# Shaping a minibinder against MobC

Our target is MobC, a plasmid mobilization relaxosome protein from Helicobacter bilis. The site we are looking at is mostly helical, with leucines and isoleucines set among polar and charged side chains.

Here is the target sequence: MIYDSKILNSKELEALALTRTELNKIGVNINQIARTLNTQKEAKIDTRLLKILENLQEALTLLRNDIKMICHTSQGLLK

And here is our starting minibinder, 78 residues long: MSEFIKELKEIEKELDKLLKIAQSAFEDLISEVGDSDEKARIVKILAAILERIKRPYKPIKFLIKRVEEEEEEEEEEQ

In silico complex, binder last:
Amino acid sequence: MIYDSKILNSKELEALALTRTELNKIGVNINQIARTLNTQKEAKIDTRLLKILENLQEALTLLRNDIKMICHTSQGLLK
Amino acid sequence: MSEFIKELKEIEKELDKLLKIAQSAFEDLISEVGDSDEKARIVKILAAILERIKRPYKPIKFLIKRVEEEEEEEEEEQ
Repeated sequence: MIYDSKILNSKELEALALTRTELNKIGVNINQIARTLNTQKEAKIDTRLLKILENLQEALTLLRNDIKMICHTSQGLLK
Repeated sequence: MSEFIKELKEIEKELDKLLKIAQSAFEDLISEVGDSDEKARIVKILAAILERIKRPYKPIKFLIKRVEEEEEEEEEEQ
């Protein structure tokens, strides 16, 4: 599907790049929690936290994909 | 233009969803009985997640506002 696209100026592209950077840092923090849980030999943290972390990772992945699509659509107009 | 605004607003809605999920995780963990080094470490990381989710709102709201202002100016020139 070809989006109805807009050519973004450098300020707008920078806003999207900053957003992607912060989302990447959120992914790092989610991974840190996962590592902490993996070093826990005894399950002191219930499965609700694990499920919530899975939901958080899924929502993050969807958001990163949406921003990626916007960036690709904008760049595609220059070809 | 309105399709681009829809995509940007969808990103904002996705940020709202991330924030709610992270807030729920933080509240659930804080309400658990007991203190441990593992709990304290996870609480600190969840707090960092909450803070970081808030950062993208400003650039996204800025972008939405600029695009909306451009559409309003075009309509006013009718």

The binder's first helix runs along the target from about Arg48 to Ile70, and its second covers the target from about Glu12 to Gln40. We compare each variant with the incumbent, the best design so far. All the structures and binding effects are computed, and none has been tested by experiment.

## Leu18→Lys + Arg52→Gln

This pair is a predicted loss for binding. In the incumbent, binder Leu18 rests on target Leu56 and Ala59, while binder Arg52 forms a salt bridge with target Glu22. The variant cannot be placed reliably on the target. Charging a nonpolar contact could hurt, and so could giving up the bridge.

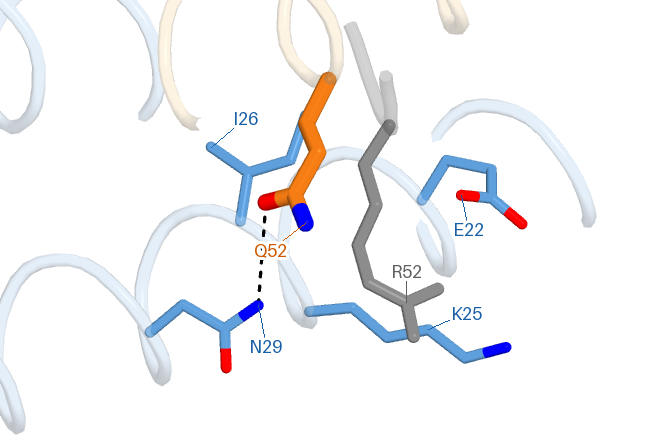
Arg52→Gln near target Glu22, Lys25 and Ile26, with the old side chain gray, the new one orange and target residues blue. These views use one predicted model apiece and draw its polar contacts as dashes; a bond that most other predictions lack is treated as absent in the text.

## Leu18→Glu + Ile45→Thr

The computed verdict on these substitutions is reduced binding. Binder Leu18 again gives way to a charge, and binder Ile45, which lies against target Asn29, Gln32 and Ile33, becomes smaller and more polar. The new contacts are uncertain, but both helices give up nonpolar surface.

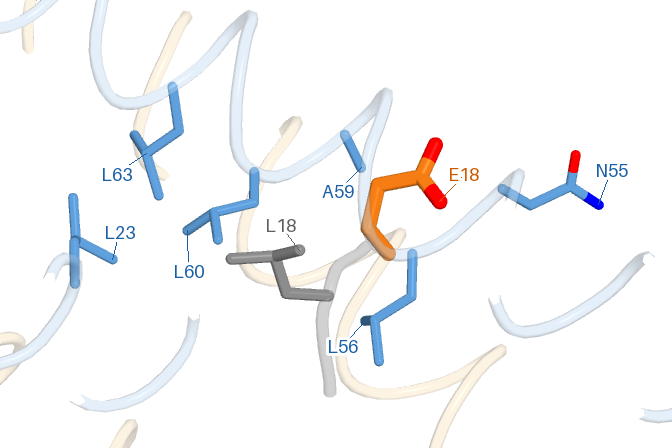
Leu18→Glu, overlaid on the incumbent's pose, near target Leu56, Ala59 and Leu60.

## Ile11→Glu

Compared with the incumbent, Ile11→Glu is predicted to reduce affinity. Binder Ile11 sits against target Leu63, Ile67 and Ile70. We have no dependable placement for the glutamate, but a carboxylate probably suits neither that greasy patch nor the target's nearby Asp66.

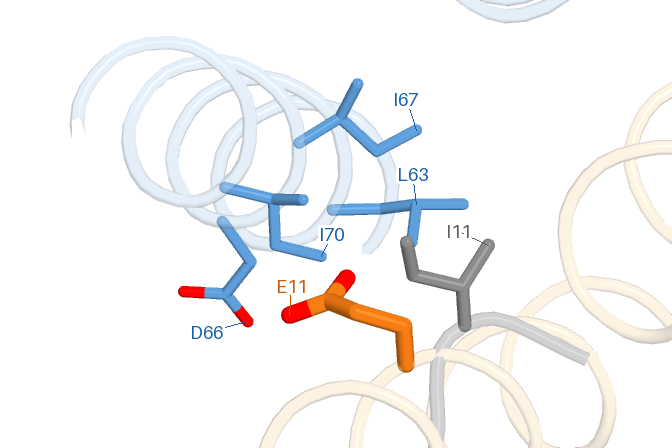
Ile11→Glu among target Leu63, Asp66, Ile67 and Ile70.

## Glu7→Leu

Glu7→Leu is binding-neutral in the prediction, and we do not carry it forward. Binder Glu7 leans on target Ile70, which sounds like a natural partner for leucine. Yet the variant's pose is uncertain, and the contacts do not explain the lack of benefit.

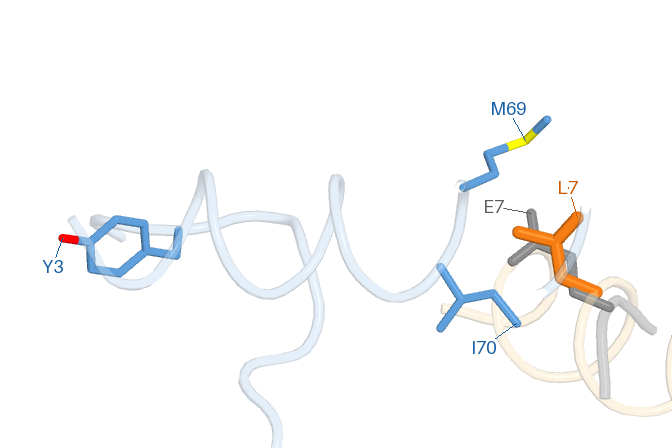
Glu7→Leu beside target Tyr3, Met69 and Ile70.

## Leu18→Ala + Pro56→Glu

For this pair, the modeled verdict is weaker binding. Alanine shortens the binder side chain that reaches target Leu56 and Ala59. Binder Pro56 touches target Thr19 and Glu22, so a glutamate there might meet repulsion. With two substitutions and no trustworthy pose, we cannot separate these explanations.

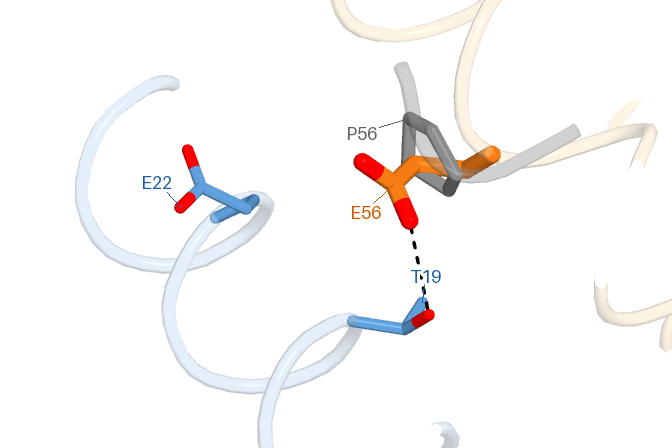
Pro56→Glu next to target Thr19 and Glu22.

## Leu18→Lys

On its own, Leu18→Lys is expected to lower affinity. So this substitution is unfavorable even with binder Arg52 intact. Its new contacts are unresolved, but the likely cost is bringing a charged amine to target Leu56 and Ala59, which cannot replace the water it would shed.

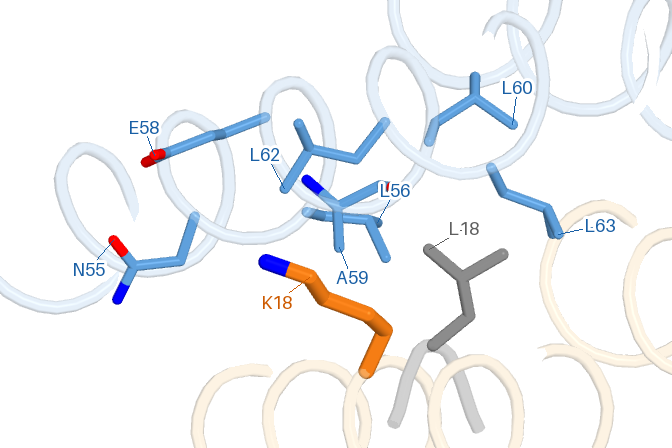
Leu18→Lys, superimposed on the incumbent's pose, near target Leu56, Glu58 and Ala59.

## Glu7→Tyr + Leu63→Asn

Together, these are a computed loss for binding. Binder Glu7 contacts target Ile70, and the binder's own Leu63 lies on target Glu12 and Leu16. No convincing arrangement emerges for the variant. Asparagine may cover the target leucine poorly, though the bulky tyrosine could also contribute.

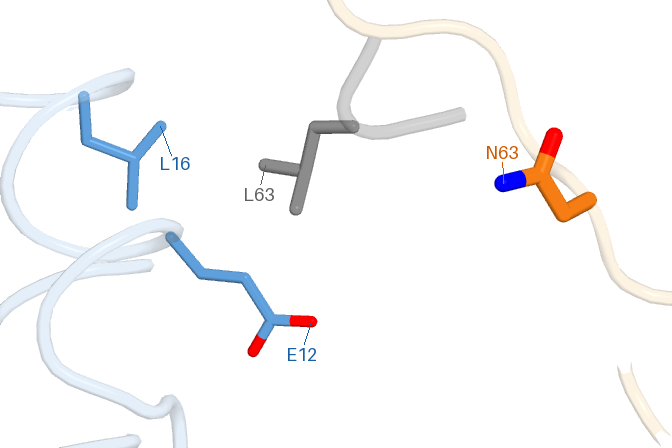
Binder Leu63→Asn, laid onto the incumbent's pose, beside target Glu12 and Leu16.

## Leu15→Asp + Leu63→Ile

The predicted verdict here is reduced binding. Binder Leu15 meets target Leu63, an unpromising neighbor for a short, charged aspartate. Isoleucine at binder position 63 looks milder, but it changes the shape offered to target Glu12 and Leu16. The pose is unclear, and either could be responsible.

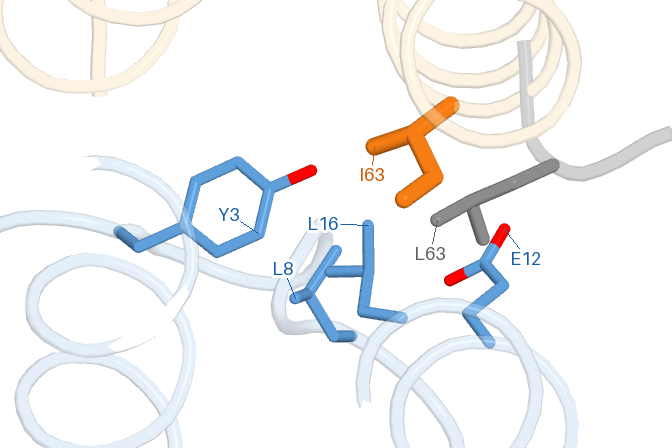
Binder Leu63→Ile near target Leu8, Glu12 and Leu16.

## Leu8→Asn + Ile21→Asn

Against the incumbent, this pair is predicted to weaken affinity. Binder Leu8 only grazes target Ile70, whereas binder Ile21 rests on target Asn55 and Leu56. We cannot locate the new side chains with confidence. Asparagine is polar and a poor helix former, so packing or helix stability might suffer.

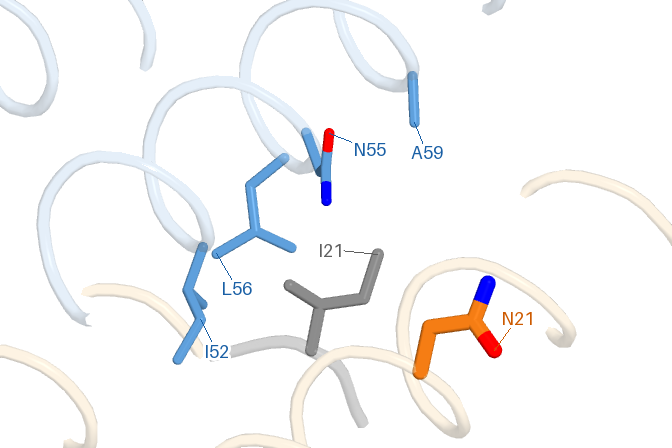
Ile21→Asn beside target Ile52, Asn55 and Leu56.

## Leu15→Tyr

Leu15→Tyr is a modeled loss for binding. The leucine lying against target Leu63 becomes a larger, rigid ring with a hydroxyl. It may simply fit less well, although without a reliable complex that remains an inference.

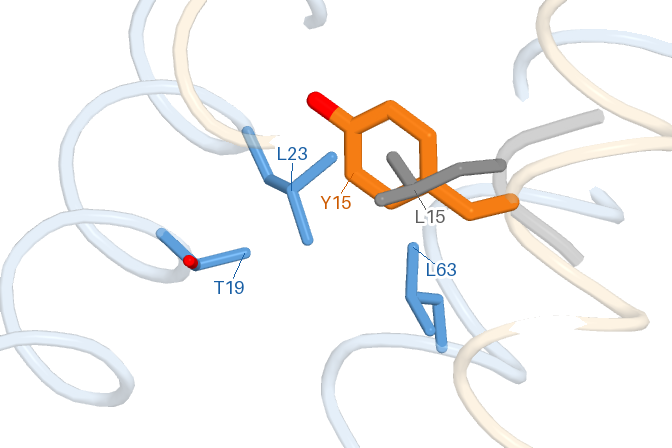
Leu15→Tyr near target Thr19, Leu23 and Leu63.

## Ile53→Tyr + Val67→Pro

The computed verdict on this variant is poorer binding. Binder Ile53 contacts target Ile26, while binder Val67 has no steady partner on the target. The new geometry is unsettled. Tyrosine might crowd the interface, and proline, lacking a backbone amide hydrogen, might disrupt the second helix.

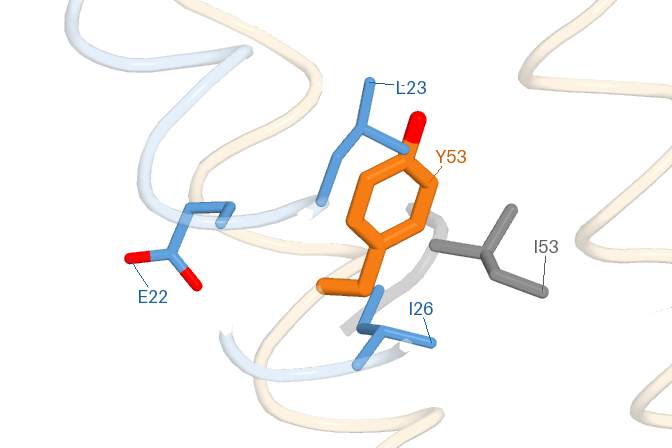
Ile53→Tyr beside target Glu22, Leu23 and Ile26.

## Leu18→His

Leu18→His is predicted to reduce affinity for the target. A polar ring replaces the leucine facing target Leu56 and Ala59, and the binding mode is uncertain. Every variant altering this position scores worse, with lysine and histidine each tested alone, which suggests that the patch prefers an aliphatic side chain.

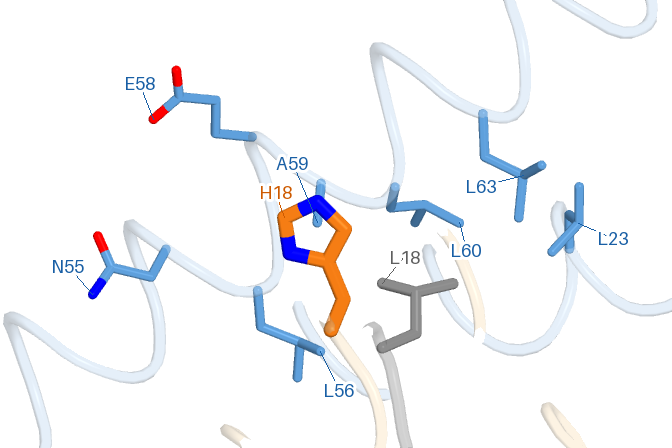
Leu18→His, overlaid on the incumbent's pose, near target Leu56, Ala59 and Leu60.

## Glu10→Asp

Glu10→Asp is computed to be binding-neutral, so the incumbent stays. Binder Glu10 makes no consistent target contact, and aspartate keeps its charge. The variant has no well-defined pose, but a small effect is plausible for so conservative a change.

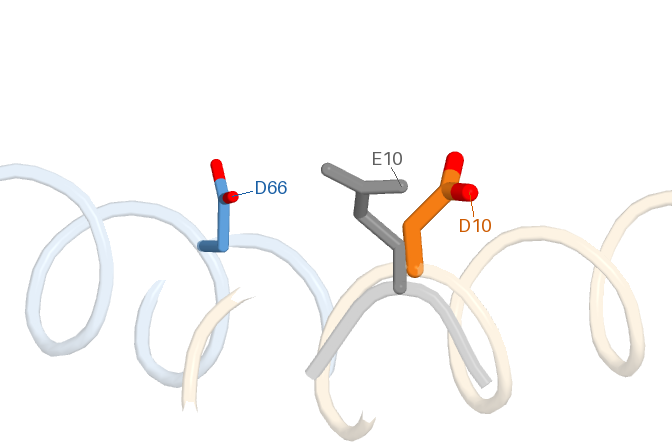
Glu10→Asp with target Asp66.

## Ile42→Phe + Leu63→Arg

The modeled verdict on this pair is reduced binding. Binder Ile42 nestles against target Thr36 and Leu37, where phenylalanine may be too bulky. Arginine at binder position 63 could in principle pair with target Glu12, but may suit target Leu16 poorly. We have no dependable structure to check either idea.

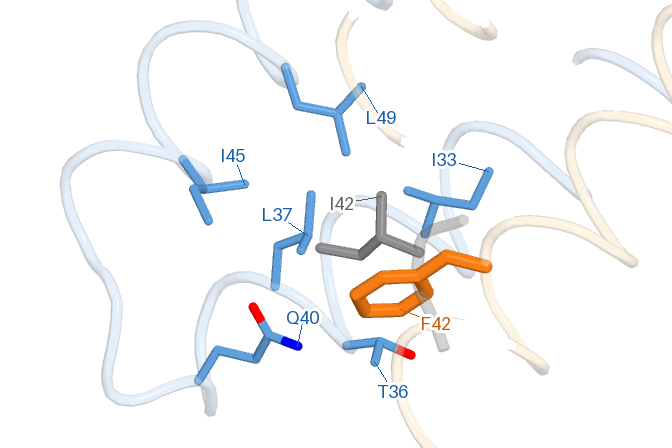
Ile42→Phe near target Ile33, Thr36 and Leu37.

## Ile11→Ala

Ile11→Ala is predicted to enhance affinity greatly, and this variant becomes the incumbent. Where isoleucine presses on target Leu63, Ile67 and Ile70, alanine only brushes those residues and Asp66.

Look at the neighbors, though. Binder Leu8 now settles on target Ile70, and binder Glu14 reaches target Leu62. There are apparent costs too: binder Glu10 approaches the like-charged target Asp66, and binder Ile49, Pro56 and Ile60 lose their respective contacts with target Ile30, Glu22 and Thr19. A reasonable inference is that a small, uncharged, helix-friendly residue lets the first helix seat more closely than isoleucine or glutamate allows.

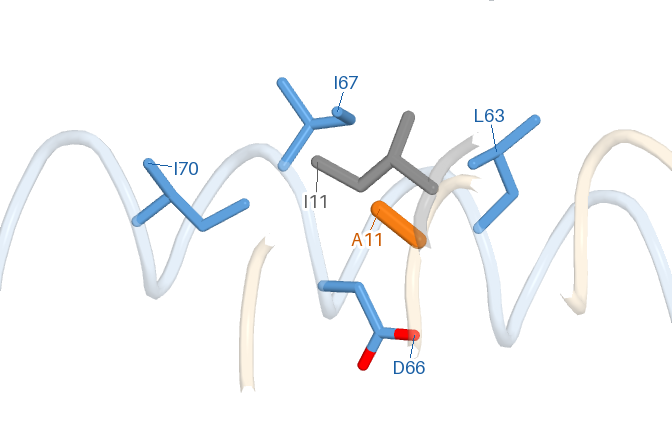
Ile11→Ala among target Leu63, Asp66, Ile67 and Ile70.

## Glu32→Gly + Arg55→Glu

This pair is a large predicted loss for binding. In our new incumbent, Glu32 in the binder's loop forms a salt bridge with target Arg48, and binder Arg55 lies against target Glu22. Glycine cannot make that bridge and may loosen the loop, while the charge reversal could repel target Glu22. The variant cannot be positioned confidently, and we cannot apportion the loss.

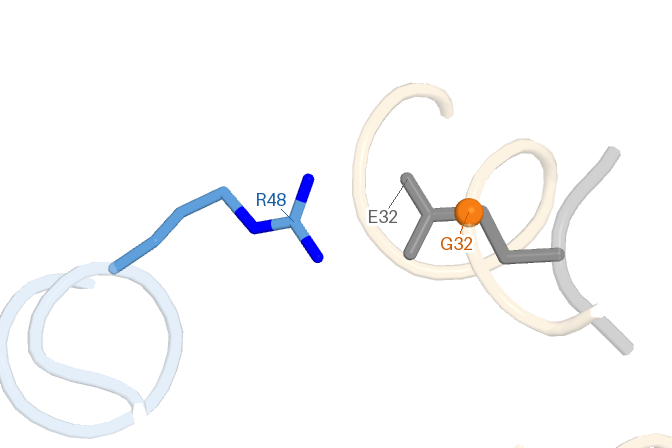
Glu32→Gly, superimposed on the incumbent's pose, with target Arg48.

## Glu14→Leu + Asp28→Arg

The computed verdict is improved binding, and both substitutions join Ala11 in the incumbent. Binder Leu14 touches target Leu62 and Leu63, just as the glutamate does, but offers a nonpolar surface and removes a negative charge. Binder Asp28 has no steady contact in the previous incumbent, whereas Arg28 forms a salt bridge with target Asp46, despite lying near target Arg48.

Elsewhere, the backbone of binder Ala11 gains a hydrogen bond to target Asp66. Binder Glu32 now touches target Ile45 and hydrogen-bonds to the backbone of target Asp46. Binder Glu10 is no longer close to target Asp66, while binder Ala25 and Leu29 lose contact with target Ile52 and Leu49, respectively. Either substitution, or both, could account for the gain.

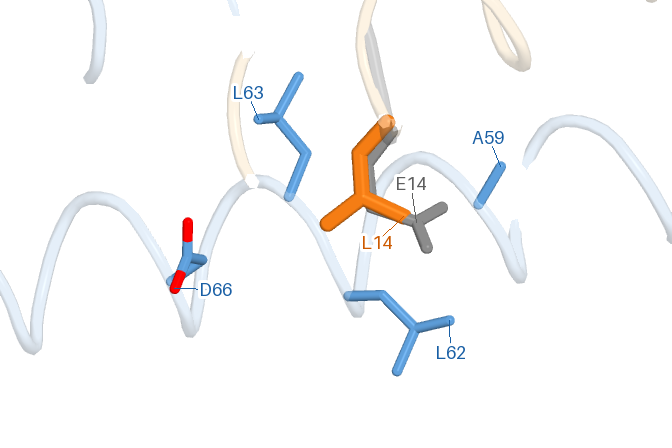
Glu14→Leu beside target Leu62, Leu63 and Asp66.

## Glu38→Met

Compared with the incumbent, Glu38→Met is expected to reduce affinity, so we leave it behind. Methionine keeps the glutamate's contact with target Thr36 and adds target Gln40. However, binder Lys17 leaves target Ala59, and binder Glu32 loses its hold on target Ile45 and the Asp46 backbone. Those losses may outweigh the local gain.

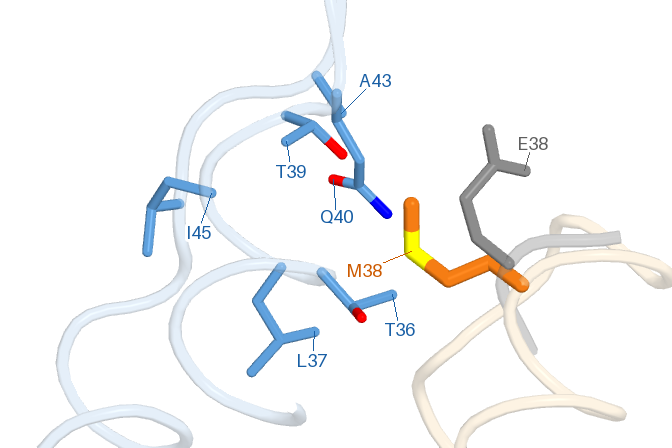
Glu38→Met near target Thr36, Gln40 and Ile45.

## Ile11→Ala + Glu14→Leu + Asp28→Arg

Our best design overall carries these three substitutions. It is predicted to bind far better than the starting design, and its interface is modeled with confidence.

Here is its sequence: MSEFIKELKEAEKLLDKLLKIAQSAFERLISEVGDSDEKARIVKILAAILERIKRPYKPIKFLIKRVEEEEEEEEEEQ

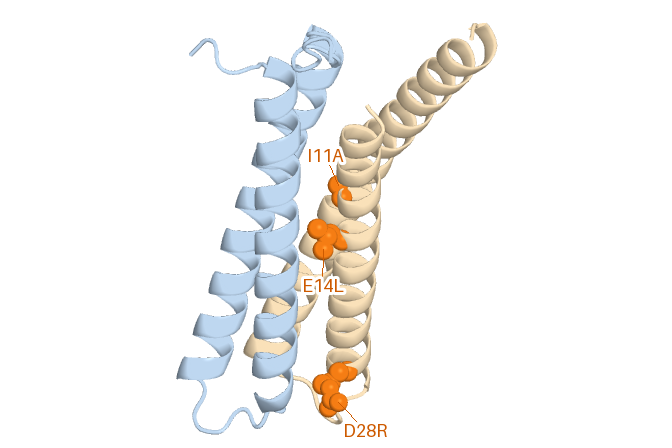
The whole final complex, with the target pale blue, the binder pale orange, and binder Ala11, Leu14 and Arg28 as orange spheres.

So what does MobC want from a binder? On the first helix, the predictions favor a small residue at position 11, opposite target Leu63, Asp66, Ile67 and Ile70, with aliphatic side chains nearby. Binder Leu15 and Leu18 have support from single substitutions, while the case for Ile21 rests on its contacts and a paired change. Binder Leu14 and Arg28 are favored as a pair, one on the target's leucines and the other at target Asp46.

In the loop and second helix, the predictions favor keeping binder Glu32 near target Asp46, Ile42 and Ile45 around target Ile33, Arg52 and Arg55 facing target Glu22, and Leu63 against target Leu16, though none of these is tested alone. They also prefer glutamate to methionine at binder position 38. What they most clearly discourage in the binder is bulk or negative charge at position 11, tyrosine at 15, and polar or charged side chains at 18.